# Study questions on a designed binder for a Gimesia cupin domain protein

The target is a cupin domain protein from Gimesia, and the binder is a 75-residue minibinder.

Target sequence: MDKEPQPLSDASHLYEVERTQFHAQRPGFRIIELQISPTQSVPWHYHNHIQDTFYVIEGALKIYVQDPEEEITLAAGETFSVRPRRPHLVTNAGTTSTTFLVLQGIGEYDFVPLNEHGQ
Starting binder sequence: MKLTEEQIEALGEALQKFVKQNREAFKEFFKEDPKQLDKILERLEKRLGMPYKGGWKAVLKKLKDIAENPIDPKQ

In silico complex, binder last:
């Protein structure tokens, strides 16, 4: 009954996606391609040291962030960046699969999961 | 099915913004292995089917300029 956020070095077991591909995976810098269905998401989380930059290849993303609360929709070719320690939830904004890149770094990767309310 | 040239160039702009927002960390990262950025950009070019190759070379030059100078290069 204590839910403490624990920094993880690998979050692949925490959510399901249709496809994952690393274009770069180096100490301090990752570029990941993800494909998610309309019902899949990257759950609420933050990173302690790295910035996420999202770039949509096909489909559309809807990204929810906190501090402050915002809702951002990205179409193909659009980007959005989330600073370290800013909670975010990444969802598919459309009715078909969405494929996107996440540029992650520069710094030590971690993943701090949050609950359904971003806490 | 394929991104337009403008959409592909937007990725280059996003990379530049990403590096500018993380300038000091990027400088240290780039000093340790200066060729790794070339390889990453080459892989992205292949993945995206780049219709405008000159754009990625310009991005690479700008990113290297940021890494080689302690002060941001002029626009």
């Amino acid at each position: 009954m204590d839910k403490e956020p624990q920094p993880l070095s690998d979050a692949s077991h925490l959510y399901e996606v249709e496809r994952t591909q690393f274009h770069a995976q180096r100490p301090g810098f990752r570029i990941i391609e993800l494909q998610i269905s309309p019902t899949q998401s990257v759950p609420w989380h933050y990173h302690n040291h790295i910035q996420d930059t999202f770039y949509v290849i096909e489909g559309a993303l809807k990204i929810y962030v906190q501090d402050p609360e915002e809702e951002i929709t990205l179409a193909a070719g659009e980007t959005f960046s989330v600073r370290p320690r800013r909670p975010h939830l990444v969802t598919n904004a459309g009715t078909t699969s969405t494929t996107f890149l996440v540029l992650q770094g520069i710094g030590e990767y971690d993943f701090v999961p949050l609950n359904e309310h971003g806490q | 099915m394929k991104l337009t040239e403008e959409q592909i160039e937007a990725l280059g702009e996003a990379l530049q913004k990403f590096v500018k927002q993380n300038r000091e960390a990027f400088k240290e990262f780039f000093k340790e292995d200066p060729k790794q950025l070339d390889k990453i950009l080459e892989r992205l070019e292949k993945r995206l089917g780049m219709p405008y190759k000159g754009g990625w070379k310009a991005v690479l030059k700008k990113l290297k300029d940021i890494a080689e100078n302690p002060i941001d290069p002029k626009q």

Every structure and every change in binding described here comes from a computer model judging predicted complexes; nothing has been measured in a laboratory.

1. Would you expect I40T/L44V, two mutations in the binder's helix 2, to loosen its hold on the target? Yes, the predicted hold loosens greatly, so the starting design stays the best design so far. Before the change, binder Ile40 packs against target Ala24 and Leu44 against target His23. With both replaced, the model finds no trustworthy placement for the binder, so there are no new contacts to read. Both replacements are smaller, and threonine is also more polar, which probably suits these greasy contacts less well.

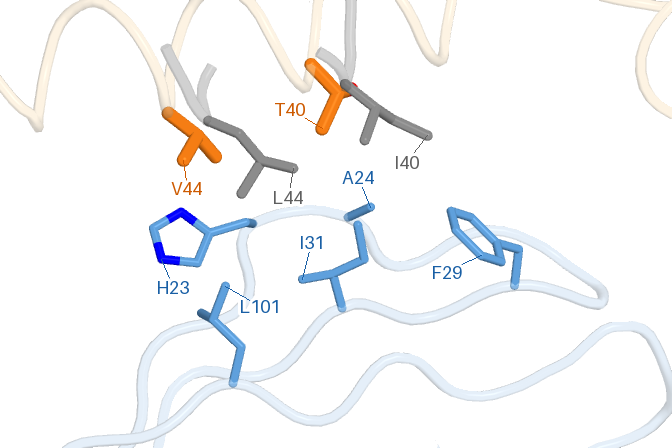
Close-up of I40T/L44V laid onto the earlier design's pose, with the old side chains in gray, the new ones in orange and target residues including His23, Ala24 and Ile31 in blue. Here and below, any dashes link polar atoms that lie close in one sampled model; the text counts only contacts that most of the models share.

2. Could A10V/L11F, side by side in helix 1, give the binder a tighter hold on the target? Yes, a much tighter hold is predicted, and this variant becomes the best design so far. Ala10 makes only slight contact with target Gly77 and Thr79, whereas Val10 packs against Tyr55 and Thr79. Phe11 rests on the same two target residues as Leu11 did, Tyr55 and Leu101. A hydrogen bond from binder Gln21 to target Gln51 disappears. The added nonpolar bulk probably outweighs that loss, but the pair was tried together, so neither mutation can claim the gain.

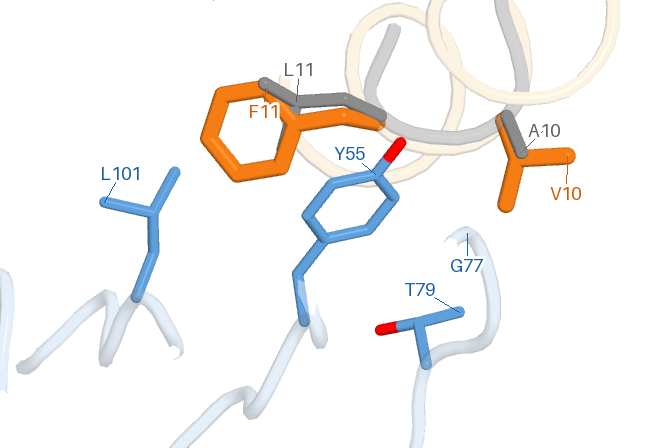
Close-up of A10V/L11F with target residues Tyr55, Gly77, Thr79 and Leu101.

3. Does R43W/L48V, in helix 2, do anything to binding at all? Yes, it is predicted to weaken it severely, and the Val10/Phe11 design remains the best so far. The Arg43 side chain hydrogen-bonds to the backbone of target Phe22 and His23 and packs on His23. Trp43 keeps a hydrogen bond to His23 and adds contact with Leu101, but the link to Phe22 is gone. Leu48 touches Ile57 and Leu101, while the smaller Val48 reaches only Ile57. Elsewhere some contacts come and others go, including Val10's packing on Tyr55. Losing arginine's polar links may matter most, though the pairing leaves that open.

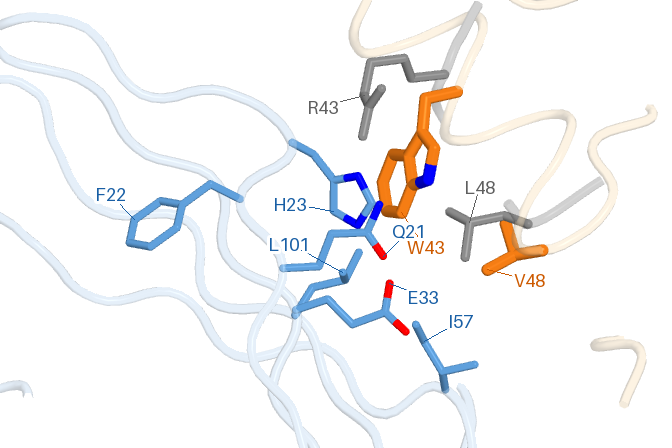
Close-up of R43W/L48V with target residues including Phe22, His23, Ile57 and Leu101.

4. True or false: the F11A/R43K variant would outperform the best design so far in binding the target. False, it is predicted to underperform by a wide margin, and it is set aside. Phe11 had covered target Tyr55 and Leu101, and Arg43 had held the backbone of Phe22 and His23. The model no longer places this variant with any confidence. Alanine is far too small to replace phenylalanine's contact surface, which is a likely contributor. Lysine keeps the positive charge at 43, yet its own effect can't be separated here.

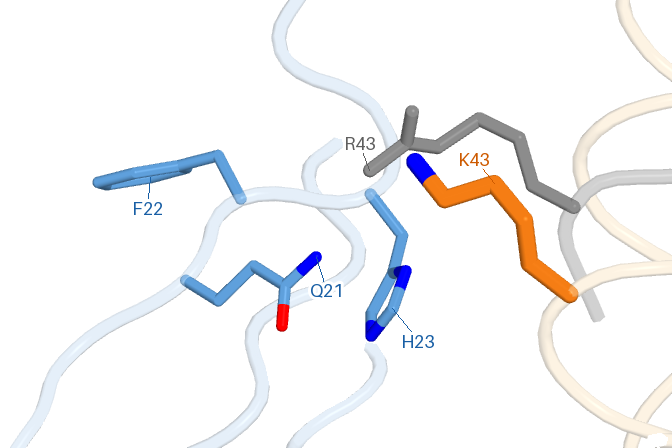
Close-up of R43K with target residues Gln21, Phe22 and His23.

5. Would L3A/R47S make the binder better? Probably not; it looks far worse, and the best design so far is unchanged. Leu3, in the loop before helix 1, packs on target Tyr55 and Ile57. Arg47, in helix 2, forms a salt bridge with target Glu33 and packs on His23, Glu33 and Ile57, despite sitting near the like-charged Arg19. The variant yields no dependable pose. Alanine offers less nonpolar surface and serine has no charge to pair with Glu33, so both changes plausibly hurt.

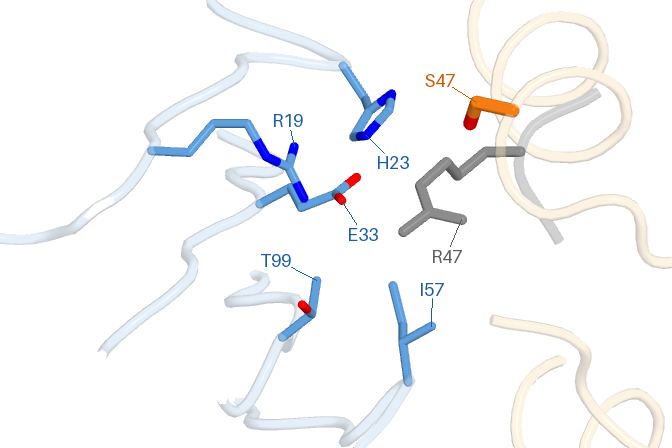
Close-up of R47S laid onto the earlier design's pose, with target residues including Arg19, His23, Glu33 and Ile57.

6. Which direction does the affinity for the target move with Q7L/F18Y/L48F? Sharply downward, by prediction, so nothing is carried forward. Gln7 uses its own backbone to hydrogen-bond with target Tyr55 and its side chain to hydrogen-bond with the backbone of Ala76, while also packing on Gly77. Phe18 sits against Phe29, Leu103, Gly105 and Ile106, and Leu48 against Ile57 and Leu101. The model can't settle on a position for the triple variant. Leucine at 7 cannot make the side-chain hydrogen bond, which is one probable cost among three changes.

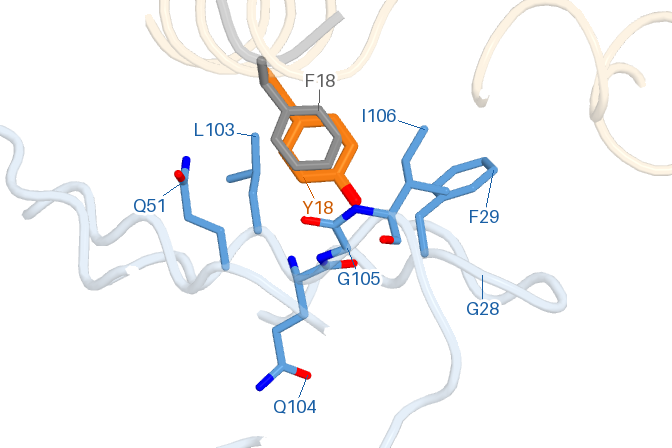
Close-up of F18Y with target residues including Phe29, Leu103, Gly105 and Ile106.

7. Would you expect G12A/F29M/K61E to loosen this binder's hold on the target? No, it is predicted to tighten it, by a clear but less dramatic step than A10V/L11F, and this becomes the best design so far. Binder Phe29, near the end of helix 1, packs on target Arg26 and Phe29. Met29 keeps both, adds Ile106, and gains a hydrogen bond from its own backbone to Arg26. Binder Asn22 also picks up a hydrogen bond to the backbone of Ile106. Positions 12 and 61 have no steady target contact before or after. Methionine's long nonpolar side chain may suit this patch, but the other two mutations could contribute indirectly.

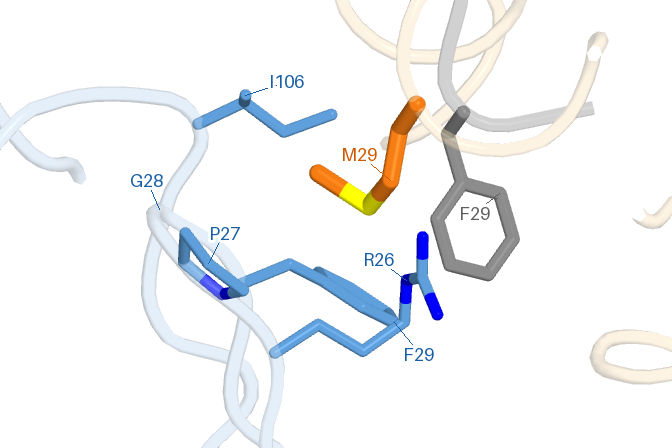
Close-up of F29M with target residues including Arg26, Phe29 and Ile106.

8. Could M1H/L44Y/R47I give the binder a tighter hold on the target? No, a far looser hold is predicted, and the Met29 design stays in front. Met1 packs on target Glu58, Leu44 on His23 and Ile31, and Arg47 pairs with Glu33 while packing on His23 and Ile57. None of this can be followed into the variant, which has no reliable pose. Isoleucine is nonpolar and cannot replace the salt bridge to Glu33, a likely part of the loss.

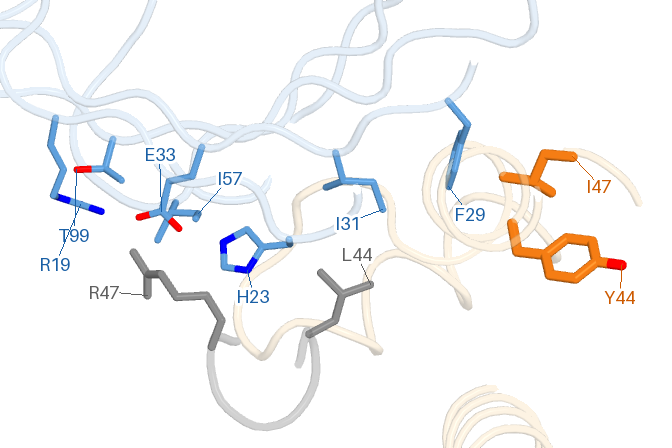
Close-up of L44Y/R47I laid onto the earlier design's pose, with target residues including His23, Ile31, Glu33 and Ile57.

9. Does V19A/R47Q do anything to binding at all? Yes, the model has it weakening binding greatly, so it is not kept. Val19 has no steady contact with the target, and neither does Ala19. Gln47 still hydrogen-bonds to target Glu33 and packs on it, but the salt bridge and the packing on His23 and Ile57 are lost. Leu3's contact with Ile57 and Gln36's hydrogen bond to Arg26 vanish too. An uncharged side chain probably makes a poorer partner for Glu33, even when it can still hydrogen-bond.

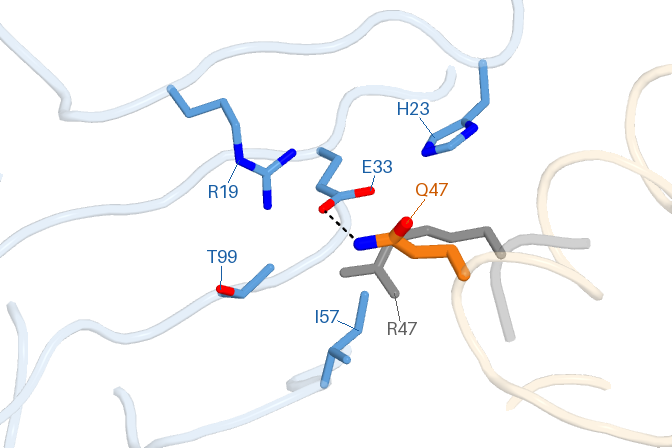
Close-up of R47Q with target residues including Arg19, His23, Glu33 and Ile57.

10. True or false: the F18Q/I40Q/R43L variant would outperform the best design so far in binding the target. False, it is expected to fall far short, and the best design so far stands. The binder shifts to a different pose. There, Gln18 packs on target Gln51 and Ile106 and its side chain hydrogen-bonds to the backbone of Gly105 and Ile106, but contact with Phe29 and Leu103 is gone. Gln40 and Leu43 touch nothing steadily, where Ile40 had met Ala24 and Arg43 had held Phe22 and His23. Polar groups at 18 and 40 and a nonpolar one at 43 seem mismatched to their surroundings.

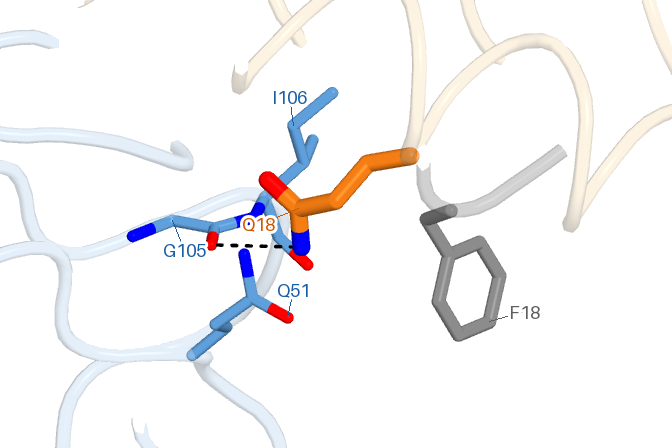
Close-up of F18Q, with the old binder laid onto the new pose and target residues Gln51, Gly105 and Ile106.

11. Would I8Q/F30L, both in helix 1, make the binder better? Probably not; it looks worse, though not as drastically as many other variants, and it is dropped. Position 8 only grazes target Tyr55 with either side chain. Phe30 packs on Arg26, while Leu30 has no steady contact. Nearby, Phe18 and Ala25 trade their contacts with Ile106 for others, and Leu15 loses Leu103. Losing the aromatic ring beside Arg26 may account for some of the decline.

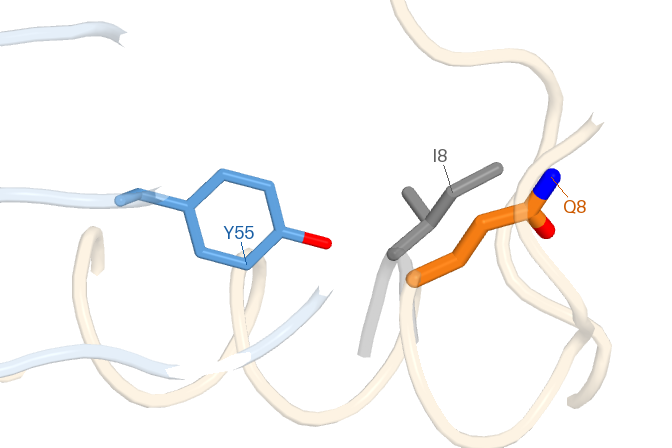
Close-up of I8Q with target residue Tyr55.

12. Which direction does the affinity for the target move with Q36E/G55V/V59L? Nowhere; it is predicted to stay about where it was, and the best design so far is kept. Gln36, in helix 2, hydrogen-bonds to target Arg26 and packs on it. Glu36 still packs there without the hydrogen bond. Its negative charge might seem ideal beside an arginine, yet no salt bridge appears. Positions 55 and 59 lack steady target contacts throughout, and Arg43 loses its packing on His23. The contacts alone don't explain why the total holds level.

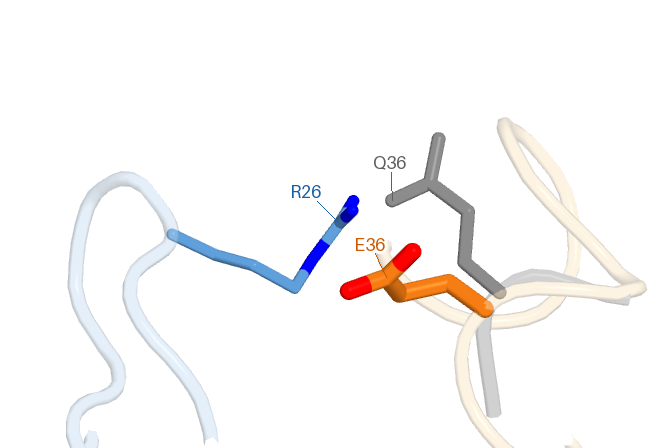
Close-up of Q36E with target residue Arg26.

13. Would you expect L3H/I40M to loosen this binder's hold on the target? Yes, the model predicts a much looser hold, and neither mutation is retained. Leu3 packs on target Tyr55 and Ile57, and Ile40 on Ala24. No believable pose emerges for the variant, so the new contacts are unknown. Histidine is more polar than leucine and probably fits less well beside Ile57. Methionine remains nonpolar, so polarity can't explain any harm it does.

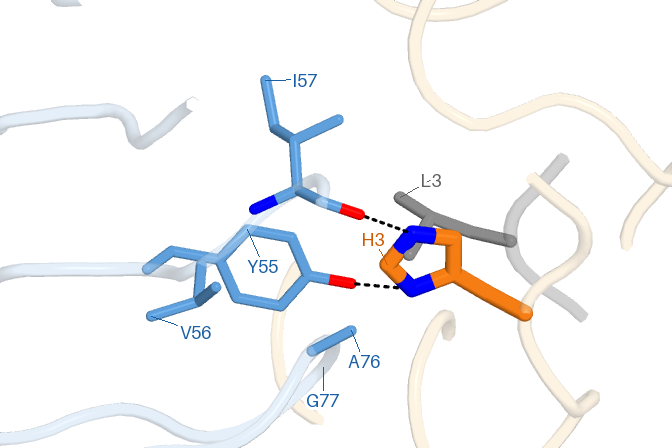
Close-up of L3H with target residues including Tyr55, Ile57 and Gly77.

14. Could Q21S/R47K/L48S give the binder a tighter hold on the target? No, a far looser hold is predicted, leaving the best design so far in place. Lys47 keeps the salt bridge to target Glu33 and the packing on Ile57, but loses His23. Ser48 has no steady contact where Leu48 had Ile57 and Leu101. Position 21 makes only marginal contact either way. Phe18, Ala25 and Phe26 gain some packing, while Leu3 loses Ile57 and Leu15 loses Leu103. Small, polar serine is a likely weak point at 48.

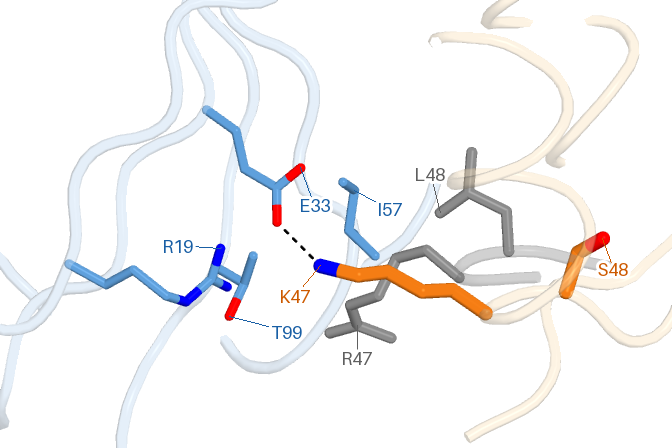
Close-up of R47K/L48S, with the old binder laid onto the new pose and target residues Arg19, Glu33, Ile57 and Thr99.

15. Does Q7F/F18Y, in helix 1, do anything to binding at all? Yes, it is predicted to weaken it heavily, and the design to beat doesn't change. Gln7 had its hydrogen bonds to target Tyr55 and Ala76, and Phe18 its packing on Phe29, Leu103, Gly105 and Ile106. The model offers no secure pose in their place. Phenylalanine cannot supply glutamine's side-chain hydrogen bond, and tyrosine brings a polar hydroxyl to a largely nonpolar pocket; either could be to blame.

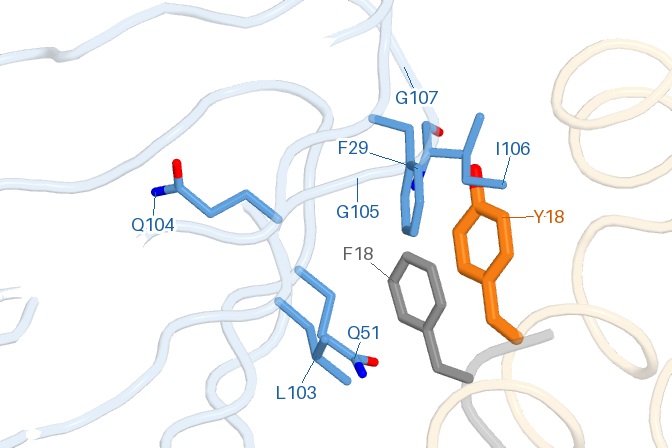
Close-up of F18Y laid onto the earlier design's pose, with target residues including Phe29, Leu103, Gly105 and Ile106.

16. True or false: the F11R/R47A variant would outperform the best design so far in binding the target. False, it is predicted to do far worse, so the best design so far is again kept. Phe11 covers target Tyr55 and Leu101, and Arg47 bridges to Glu33. The model cannot position the variant convincingly. The changes put a charge where a nonpolar ring had been and remove one that had a partner, and both probably count against it.

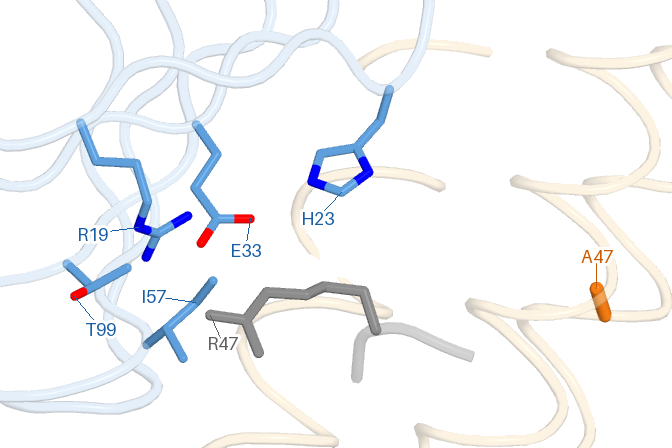
Close-up of R47A laid onto the earlier design's pose, with target residues including Arg19, His23, Glu33 and Ile57.

The overall best is therefore the variant from question 7, which carries A10V, L11F, G12A, F29M and K61E and is predicted to bind far better than the starting design.

Final binder sequence: MKLTEEQIEVFAEALQKFVKQNREAFKEMFKEDPKQLDKILERLEKRLGMPYKGGWKAVLEKLKDIAENPIDPKQ

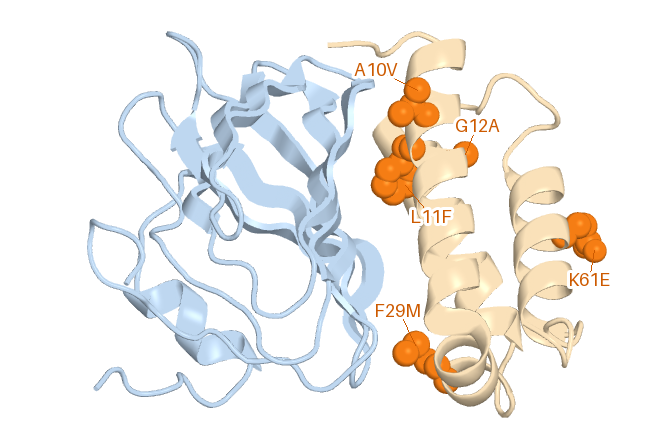
The whole final complex, with the target in pale blue, the binder in pale orange, and the side chains that differ from the start as orange spheres.

What does this target want from a binder? The predictions favor nonpolar side chains along helix 1: valine at 10 and phenylalanine at 11 against Tyr55, Thr79 and Leu101, phenylalanine at 18 near Phe29 and Ile106, and methionine at 29. They also favor leucine at 3 and, in helix 2, isoleucine at 40 and leucine at 44 and 48. Size matters as well as polarity, since nonpolar substitutes at 40, 44 and 48 also appear in losing variants.

Polar contacts need to be specific. The predictions favor glutamine at 7, arginine at 43 for the backbone of Phe22 and His23, and arginine at 47 for Glu33. Every replacement tried at 47, even lysine with its salt bridge intact, belongs to a variant that fares far worse. Position 36 seems more tolerant.

What the predictions advise against is shrinking or charging position 11, putting polar groups at 18 or 48, and giving up the arginines. These lessons stay tentative, because every variant combined at least two mutations and none isolates a single one.